# An antibody Fv against an EndoU domain-containing protein

The binder covers a patch of loops and strands on an EndoU domain-containing protein from Enterobacterales. This surface includes the N-terminal segment of the sequence shown and mixes arginines and lysines with polar and hydrophobic side chains. All structures and binding outcomes here are computed, not measured.

Target sequence: MCIRKPGKTIYPSTWPANKIVNVVGDIATSPDTTWYAQTGTGGLYTKAGRPSRWVAWETRNNVRVRVVYEPANGKVITAFPDAGLVPPTLKPVK

Starting design: VH: QVQLVQSGAEVKKPGSSVKVSCKASGGNFSSHIYHWVRQAPGQGLEWMGEINVKDGKIDYNQRFKGRVTITADESTSTAYMELSSLRSEDTAVYYCAREESLGFSVYIDIWGQGTLVTVSS VL: DIVMTQTPLSLSVTPGQPASISCRSSQSLLNKYGDYPLHWYLQKPGQSPQLLIYEADTQFSGVPDRFSGSGSGTDFTLKISRVEAEDVGVYYCMQMLYIPLTFGQGTKLEIK

A model of the two together, with the target as the first chain:
């Protein structure tokens, strides 16, 4: 028995750590970011009272980045390159 | 619109092998994880293993280690599960299922129709 | 392996009445992100499983509002506020935090 670890993508080797931080911060704070409700229905909390998770896919410098955000606490939870499509079952938040 | 279509039912003798196919349509095959789950008649669901098509990583339920082989063919958008050294206890419906990957927290959202494998002498 | 224990294993409900199904895991399902990869499925007679609730409490697209999920740690609950005839089948909880992935034993829901 072990913790399941789905594969992760990596950023281009030409991106230093501060570039990664700046790109993710820009996506998380941009008014143009399209957020989807990963959990909950678009508010700060799920029906059961847990902080909601919002997810976005946005492109910067030719890299499509997936950001998971917790709006109740203003935190980025994860951010990784992801060329995949937005799942059609996700509902936009804003 | 994403659909998983599995190969047809099979009748097998003990000691033989079976290979079940699972063709994905209407989706991005190479960016998903595909699972195999079986269900013996009147019984619950049992996870057999998974393949991450993007990086080729495979994980098996240790209960099946040595008997199960999971593969994928990106050119045909098809996942495969082969179970060897069949016994009567392997009689079950075999499902493929797709996982939607949203980072670390994920869920299985689409299931194939199931493939009945009957092992009888 | 993480053992997922469902109660009850069988449930007979008058149409329009509520139903509640419990799922308990042998270990906490809290991941390092503060989420619970605990999902609920319905398998209707003769059909493949279908996703109802993911991440303990989020309804999947197209699932009627009468289905809701809750819980944390090791204890999780699926509720149906008013059971309808189309709700018959076997309900499974599943965890995806640990390998191997494991299901509860299933809860068969019938209409009486």
């Amino acid at each position: 028995m072990c913790i399941r670890k789905p594969g992760k993508t990596i950023y281009p080797s030409t991106w230093p750590a501060n570039k990664i931080v700046n790109v993710v911060g820009d996506i998380a704070t941009s008014p143009d970011t399209t957020w989807y409700a990963q959990t909950g229905t678009g508010g700060l909390y799920t029906k059961a009272g847990r902080p909601s998770r919002w997810v976005a896919w946005e492109t910067r410098n030719n890299v499509r980045v997936r950001v998971v955000y917790e709006p109740a606490n203003g935190k980025v939870i994860t951010a990784f390159p992801d060329a995949g499509l937005v799942p059609p079952t996700l509902k936009p938040v804003k | 619109q994403v659909q998983l279509v599995q190969s047809g039912a099979e009748v097998k003798k003990p000691g033989s092998s079976v290979k079940v196919s699972c063709k994905a349509s209407g989706g991005n095959f190479s960016s998903h994880i595909y699972h195999w789950v079986r269900q013996a008649p009147g019984q619950g669901l049992e996870w057999m293993g998974e393949i991450n098509v993007k990086d080729g990583k495979i994980d098996y339920n240790q209960r099946f280690k040595g008997r199960v082989t999971i593969t994928a063919d990106e050119s045909t958008s098809t996942a495969y599960m082969e179970l060897s050294s069949l016994r009567s206890e392997d009689t079950a419906v075999y499902y493929c299922a797709r996982e939607e990957s949203l980072g670390f927290s994920v869920y299985i959202d689409i299931w194939g129709q199931g493939t009945l494998v009957t092992v009888s002498s | 392996d993480i053992v997922m224990t469902q109660t009850p294993l069988s449930l007979s409900v008058t149409p329009g009445q509520p139903a509640s199904i419990s799922c308990r895991s042998s270990q906490s399902l809290l991941n390092k992100y503060g989420d619970y990869p605990l999902h609920w499925y319905l398998q209707k007679p003769g059909q493949s499983p279908q996703l109802l609730i993911y991440e303990a409490d989020t309804q999947f697209s197209g699932v009627p509002d009468r289905f809701s999920g809750s819980g944390s740690g090791t204890d999780f609950t699926l509720k149906i506020s008013r059971v309808e005839a189309e709700d018959v089948g076997v309900y499974y909880c599943m965890q995806m935090l640990y390998i191997p992935l494991t299901f509860g034993q299933g809860t068969k829901l019938e209409i009486k």

HC and LC mark the binder's heavy and light chains, each numbered sequentially. Every mutant is made from, and compared with, the incumbent, the best design so far.

## LC Y98I

What does this change mean for binding?

Result: Reduced binding is predicted. The CDR-L3 tyrosine rests against target M1 and I3, which isoleucine may cover less well than a flat ring. The mutant has no reliable pose to confirm this.

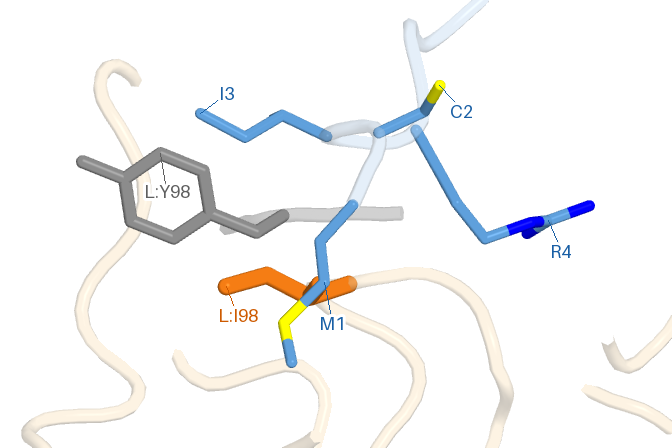
LC Y98I, with the old side chain gray, the new one orange, and target M1, C2, I3 and R4 blue. Here and below, any dashes link polar atoms that lie close in one sampled model; some don't hold up in repeat predictions, and the text doesn't count them.

## LC E55W

Does tryptophan here help or hurt?

Result: It is predicted to hurt. The CDR-L2 glutamate lies against target T39. A bulky indole may crowd that loop, though its placement is uncertain.

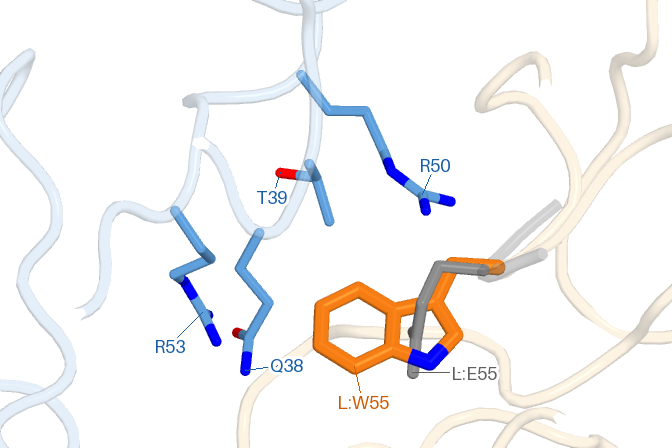
LC E55W with target Q38, T39, R50 and R53.

## HC G103F, LC Y36R and LC E55D

Could these changes cost the binder some grip?

Result: Yes, the predicted grip loosens. In the incumbent, HC G103 grazes target R66, LC Y36 meets target R50, and LC E55 meets target T39. Crowding by phenylalanine or repulsion between arginines is plausible, but no dependable structure emerges and no change is isolated.

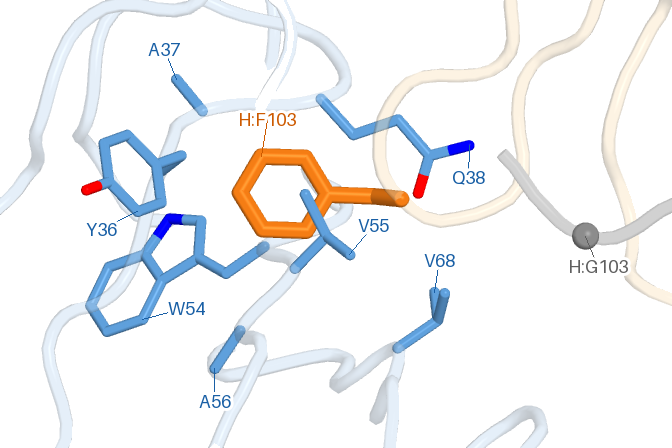
HC G103F overlaid on the incumbent's pose, with target Q38, V55 and V68.

## LC D57E

Does this change weaken binding?

Result: Yes, it is expected to. The CDR-L2 aspartate hydrogen-bonds to target T46, touches target A48 and forms a salt bridge with target R50. The new contacts are unresolved, but glutamate keeps the charge, so its extra length probably spoils the fit.

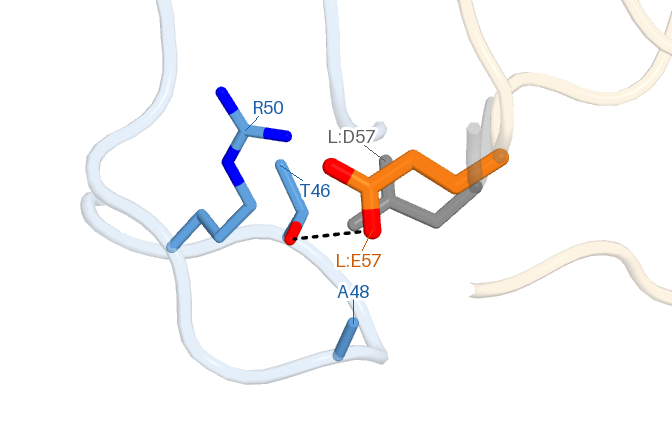
LC D57E with target T46, A48 and R50.

## HC S101Y, LC D57S and LC M96L

Is there any binding benefit from this combination?

Result: None. It is a predicted liability. HC S101 and LC M96 only brush target R66 and R4, respectively, while serine cannot replace LC D57's salt bridge to target R50. That loss may matter, but the pose is uncertain and any of the changes could contribute.

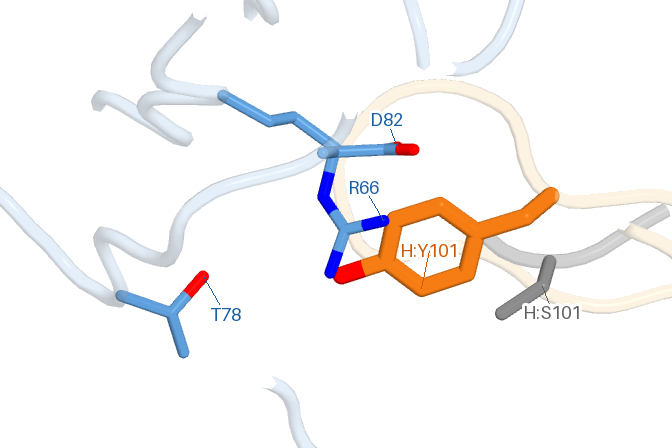
HC S101Y overlaid on the incumbent's pose, with target R66, T78 and D82.

## LC L101F

What is the binding consequence of this change?

Result: Predicted binding is reduced. The CDR-L3 leucine scarcely reaches target R4, which forms salt bridges with HC E50 and HC E99. A larger ring might disturb that arrangement, although no trustworthy model shows it.

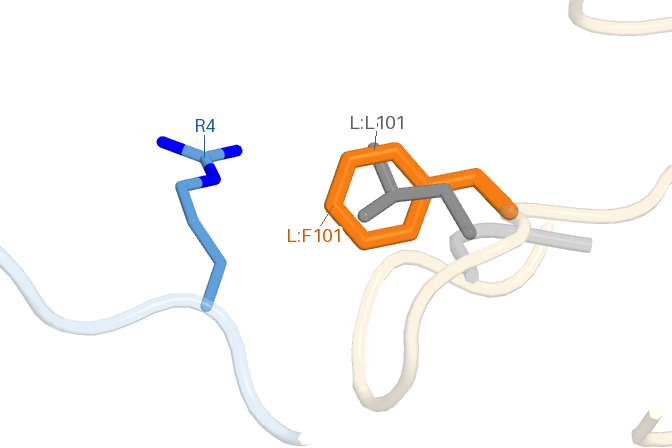
LC L101F with target R4.

## LC Y33S, LC F60E and LC Y98D

Do these changes help or hurt?

Result: They hurt predicted binding. LC Y33 contacts target I77 and T78, LC F60 target T89, and LC Y98 target M1 and I3. Smaller polar replacements presumably sacrifice this aromatic packing, and the mutant cannot be placed confidently.

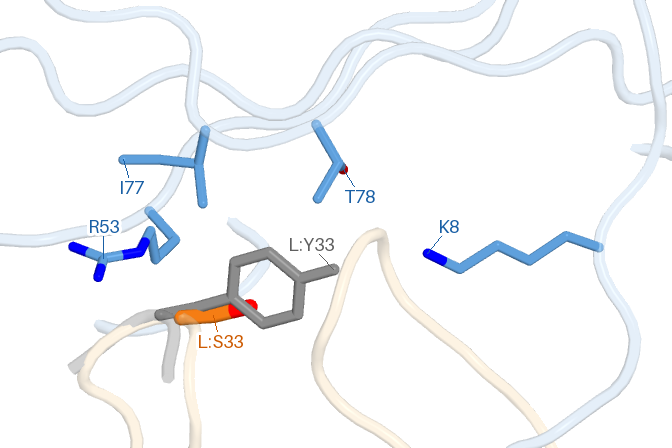
LC Y33S overlaid on the incumbent's pose, with target K8, R53, I77 and T78.

## HC E100R, HC S101N and LC L97P

Could this set loosen the binder's hold?

Result: Yes, the computed hold loosens. HC E100 touches target P87, HC S101 skims target R66, and LC L97 hydrogen-bonds backbone to backbone with target R4. Proline could distort that pairing, and arginine may suit a basic surface poorly. Without a firm pose, neither explanation is established.

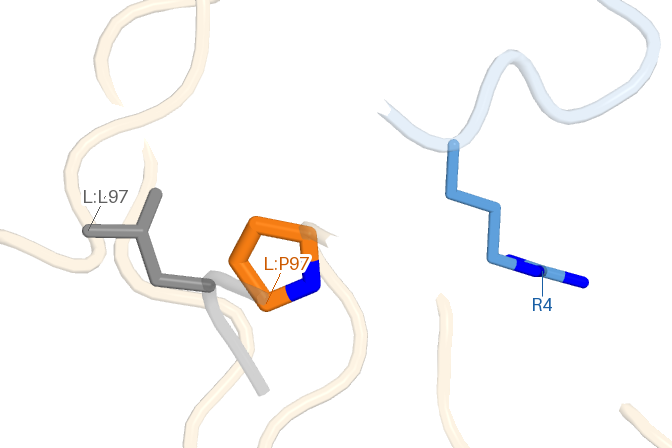
LC L97P with target R4.

## HC K57E, HC S101Y and LC Y33L

Does this combination weaken binding?

Result: Yes, according to the prediction. HC K57 and HC S101 make only glancing contact with target K5 and R66, respectively, whereas LC Y33 sits against target I77 and T78. Losing its ring or enlarging HC S101 could be responsible, but the new geometry is unclear.

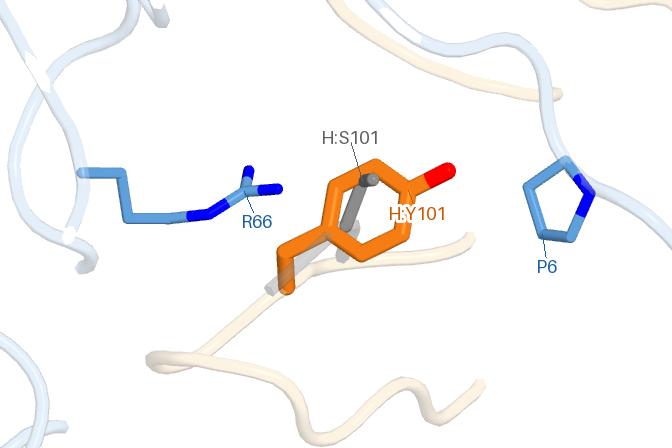
HC S101Y overlaid on the incumbent's pose, with target P6 and R66.

## HC L102I

Does binding benefit from this change?

Result: Yes, a benefit is predicted. Isoleucine keeps this CDR-H3 position's backbone hydrogen bond to target Q38 and its packing against target Q38 and L90. It also reaches target P87, while HC S105 settles against target Q38. Branching nearer the backbone seems to fit better. This mutant becomes the incumbent.

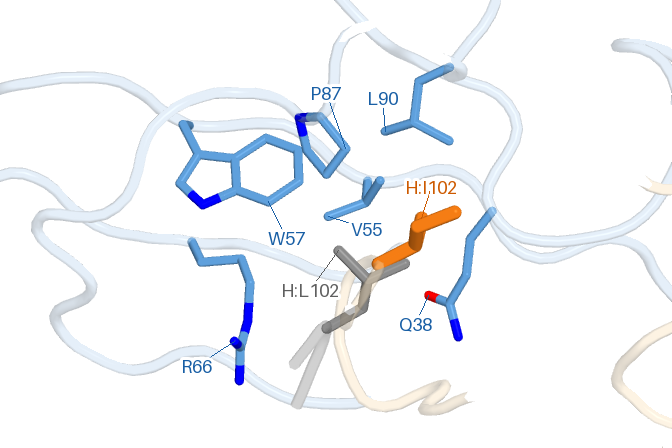
HC L102I with target Q38, P87 and L90.

## LC G34P, LC D35N and LC Y36D

How do these changes affect binding?

Result: Greatly reduced binding is predicted. In CDR-L1, LC G34 grazes target R53, LC D35 forms a salt bridge with it, and LC Y36 leans on target R50. Stiffening the loop while removing the bridge and ring may undo this patch. No convincing pose is available to check.

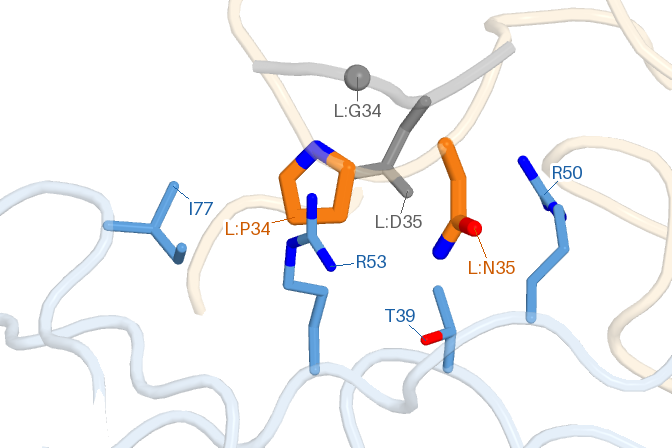
LC G34P and LC D35N overlaid on the incumbent's pose, with target T39, R50, R53 and I77.

## LC L97Y

Does tyrosine here help or hurt?

Result: It hurts predicted binding badly. LC L97 pairs with target R4 through the backbone, which tyrosine could also do, so that contact does not explain the loss. The ring may displace CDR-L3, but its position is undetermined.

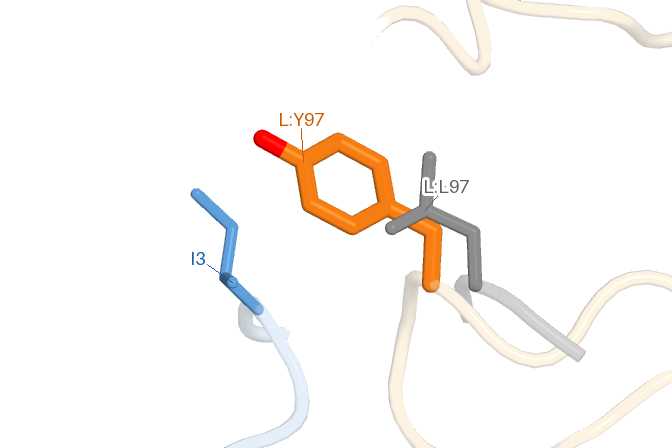
LC L97Y with target I3.

## HC F104N

Could this change cost the binder some grip?

Result: No, the predicted grip tightens. Phenylalanine lies against target R53 and V68, whereas asparagine hydrogen-bonds to target Q38. Elsewhere, HC I102 loses its backbone bond to target Q38, and LC F60 leaves target T89. A small amide partnering the glutamine apparently outweighs these losses. The new incumbent carries HC L102I and HC F104N.

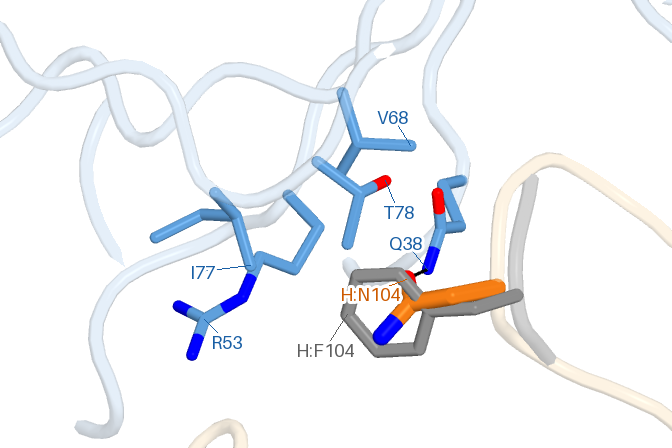
HC F104N with target Q38, R53 and V68.

## LC Y33R, LC Y98A and LC L101D

Do these changes weaken binding?

Result: Yes, predicted binding falls sharply. The tyrosines covering target I77, T78, M1 and I3 are gone, and a charge replaces the leucine bordering target R4. Lost aromatic packing is a plausible cause, but the changes come together and their contacts are unknown.

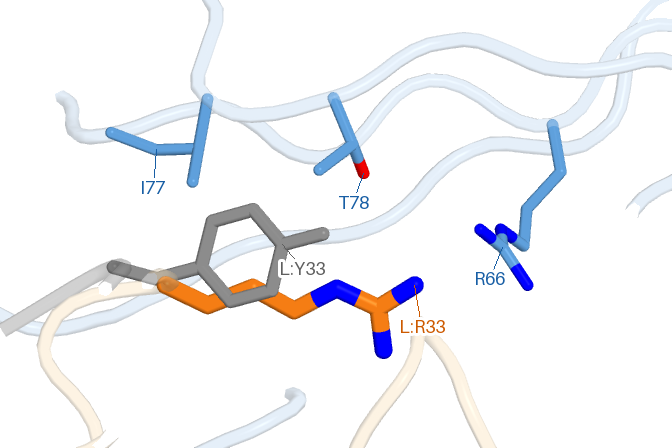
LC Y33R overlaid on the incumbent's pose, with target R66, I77 and T78.

## HC I102V, LC Y33F and LC T58N

Is there any binding benefit from this set?

Result: No benefit and no harm are predicted. HC V102 keeps target Q38 and L90 and adds target P87, which the incumbent no longer contacts through this position. LC F33 retains the backbone bond to target R53 and packing against target T78, but loses target I77. LC N58 still touches target T39 but drops the hydrogen bond to target G40's backbone.

Nearby, LC D57 gains packing against target R50, while LC D35, LC Y36 and LC E55 lose theirs against target R53, R50 and T39, respectively. Gains and losses may cancel, and the incumbent stays.

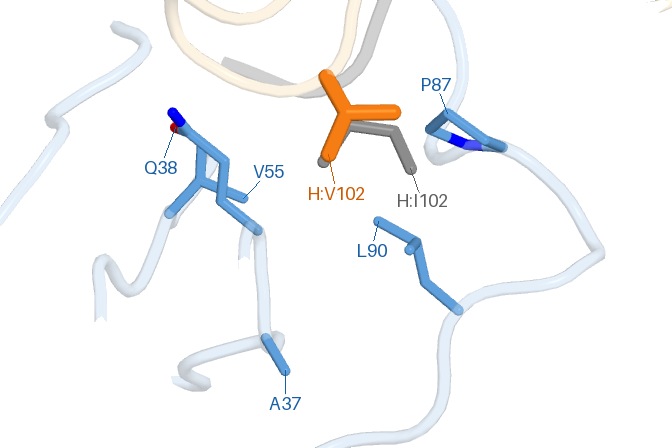
HC I102V with target A37, Q38, V55, P87 and L90.

## HC G103W

What does this change do to binding?

Result: Predicted binding is greatly reduced. In this incumbent, the glycine's backbone hydrogen-bonds to target R66. The mutant's pose is unsettled, but a lack of room for rings would fit both this outcome and the earlier combination containing HC G103F.

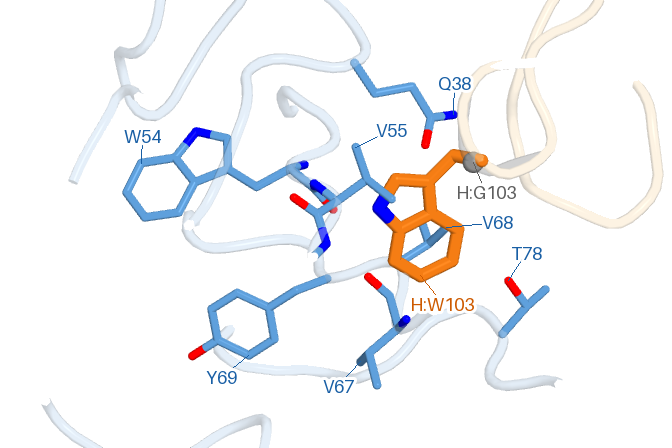
HC G103W overlaid on the incumbent's pose, with target Q38, V55, V68 and T78.

## HC I102V, LC K32E and LC T58N

Do these changes help or hurt?

Result: They are predicted to help. HC V102 keeps target Q38 and L90, and LC N58 keeps target T39 without the bond to target G40. LC K32 sits near the like-charged target K8, while its glutamate replacement makes no lasting contact. LC Q27 gains target M1, and LC D35, LC Y36 and LC E55 again lose packing.

Relief of repulsion is a reasonable inference, since the similar mutant with LC Y33F only matches the incumbent. Those mutants differ at both LC 32 and LC 33, however, so LC K32E is not isolated. All three changes are carried forward.

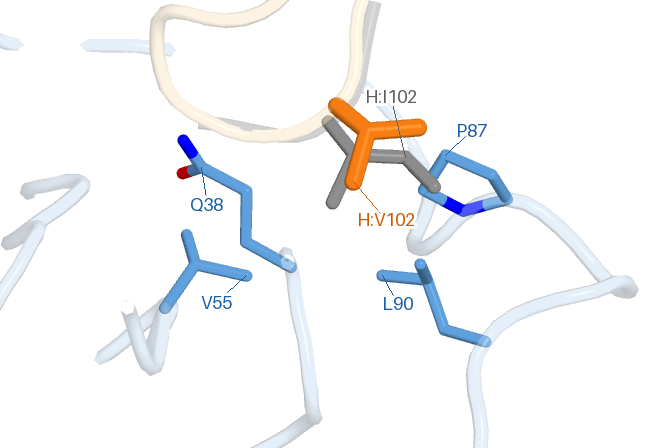
HC I102V with target Q38, V55, P87 and L90.

## What this target wants from a binder

The best design overall carries HC L102V, HC F104N, LC K32E and LC T58N. Its predicted binding is far better than the start's, and its interface is modelled with moderate confidence.

Final design: VH: QVQLVQSGAEVKKPGSSVKVSCKASGGNFSSHIYHWVRQAPGQGLEWMGEINVKDGKIDYNQRFKGRVTITADESTSTAYMELSSLRSEDTAVYYCAREESVGNSVYIDIWGQGTLVTVSS VL: DIVMTQTPLSLSVTPGQPASISCRSSQSLLNEYGDYPLHWYLQKPGQSPQLLIYEADNQFSGVPDRFSGSGSGTDFTLKISRVEAEDVGVYYCMQMLYIPLTFGQGTKLEIK

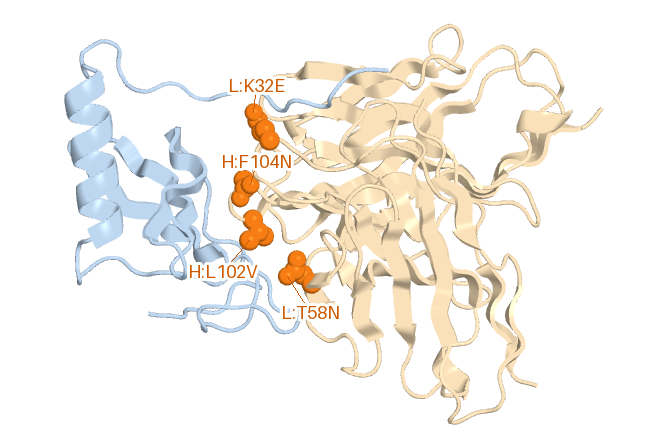
The final complex, with the target pale blue, the binder pale orange and side chains that differ from the start as orange spheres.

The predictions favor acidic partners for the target's arginines: HC E50 and HC E99 for target R4, LC D35 for target R53, and a short aspartate at LC 57 for target R50. They also favor an aromatic ring at LC 33 against target I77 and T78, tyrosine at LC 98 against target M1 and I3, and backbone pairing of LC L97 and LC I99 with target R4 and C2.

In CDR-H3, the models prefer compact residues: isoleucine or valine at HC 102 against target Q38 and L90, glycine at HC 103 beside target R66, and polar HC N104 and HC S105 bonding to target Q38.

They disfavor bulky rings at HC 103, LC 55, LC 97 and LC 101. More tentatively, they argue against placing positive charge near target K8.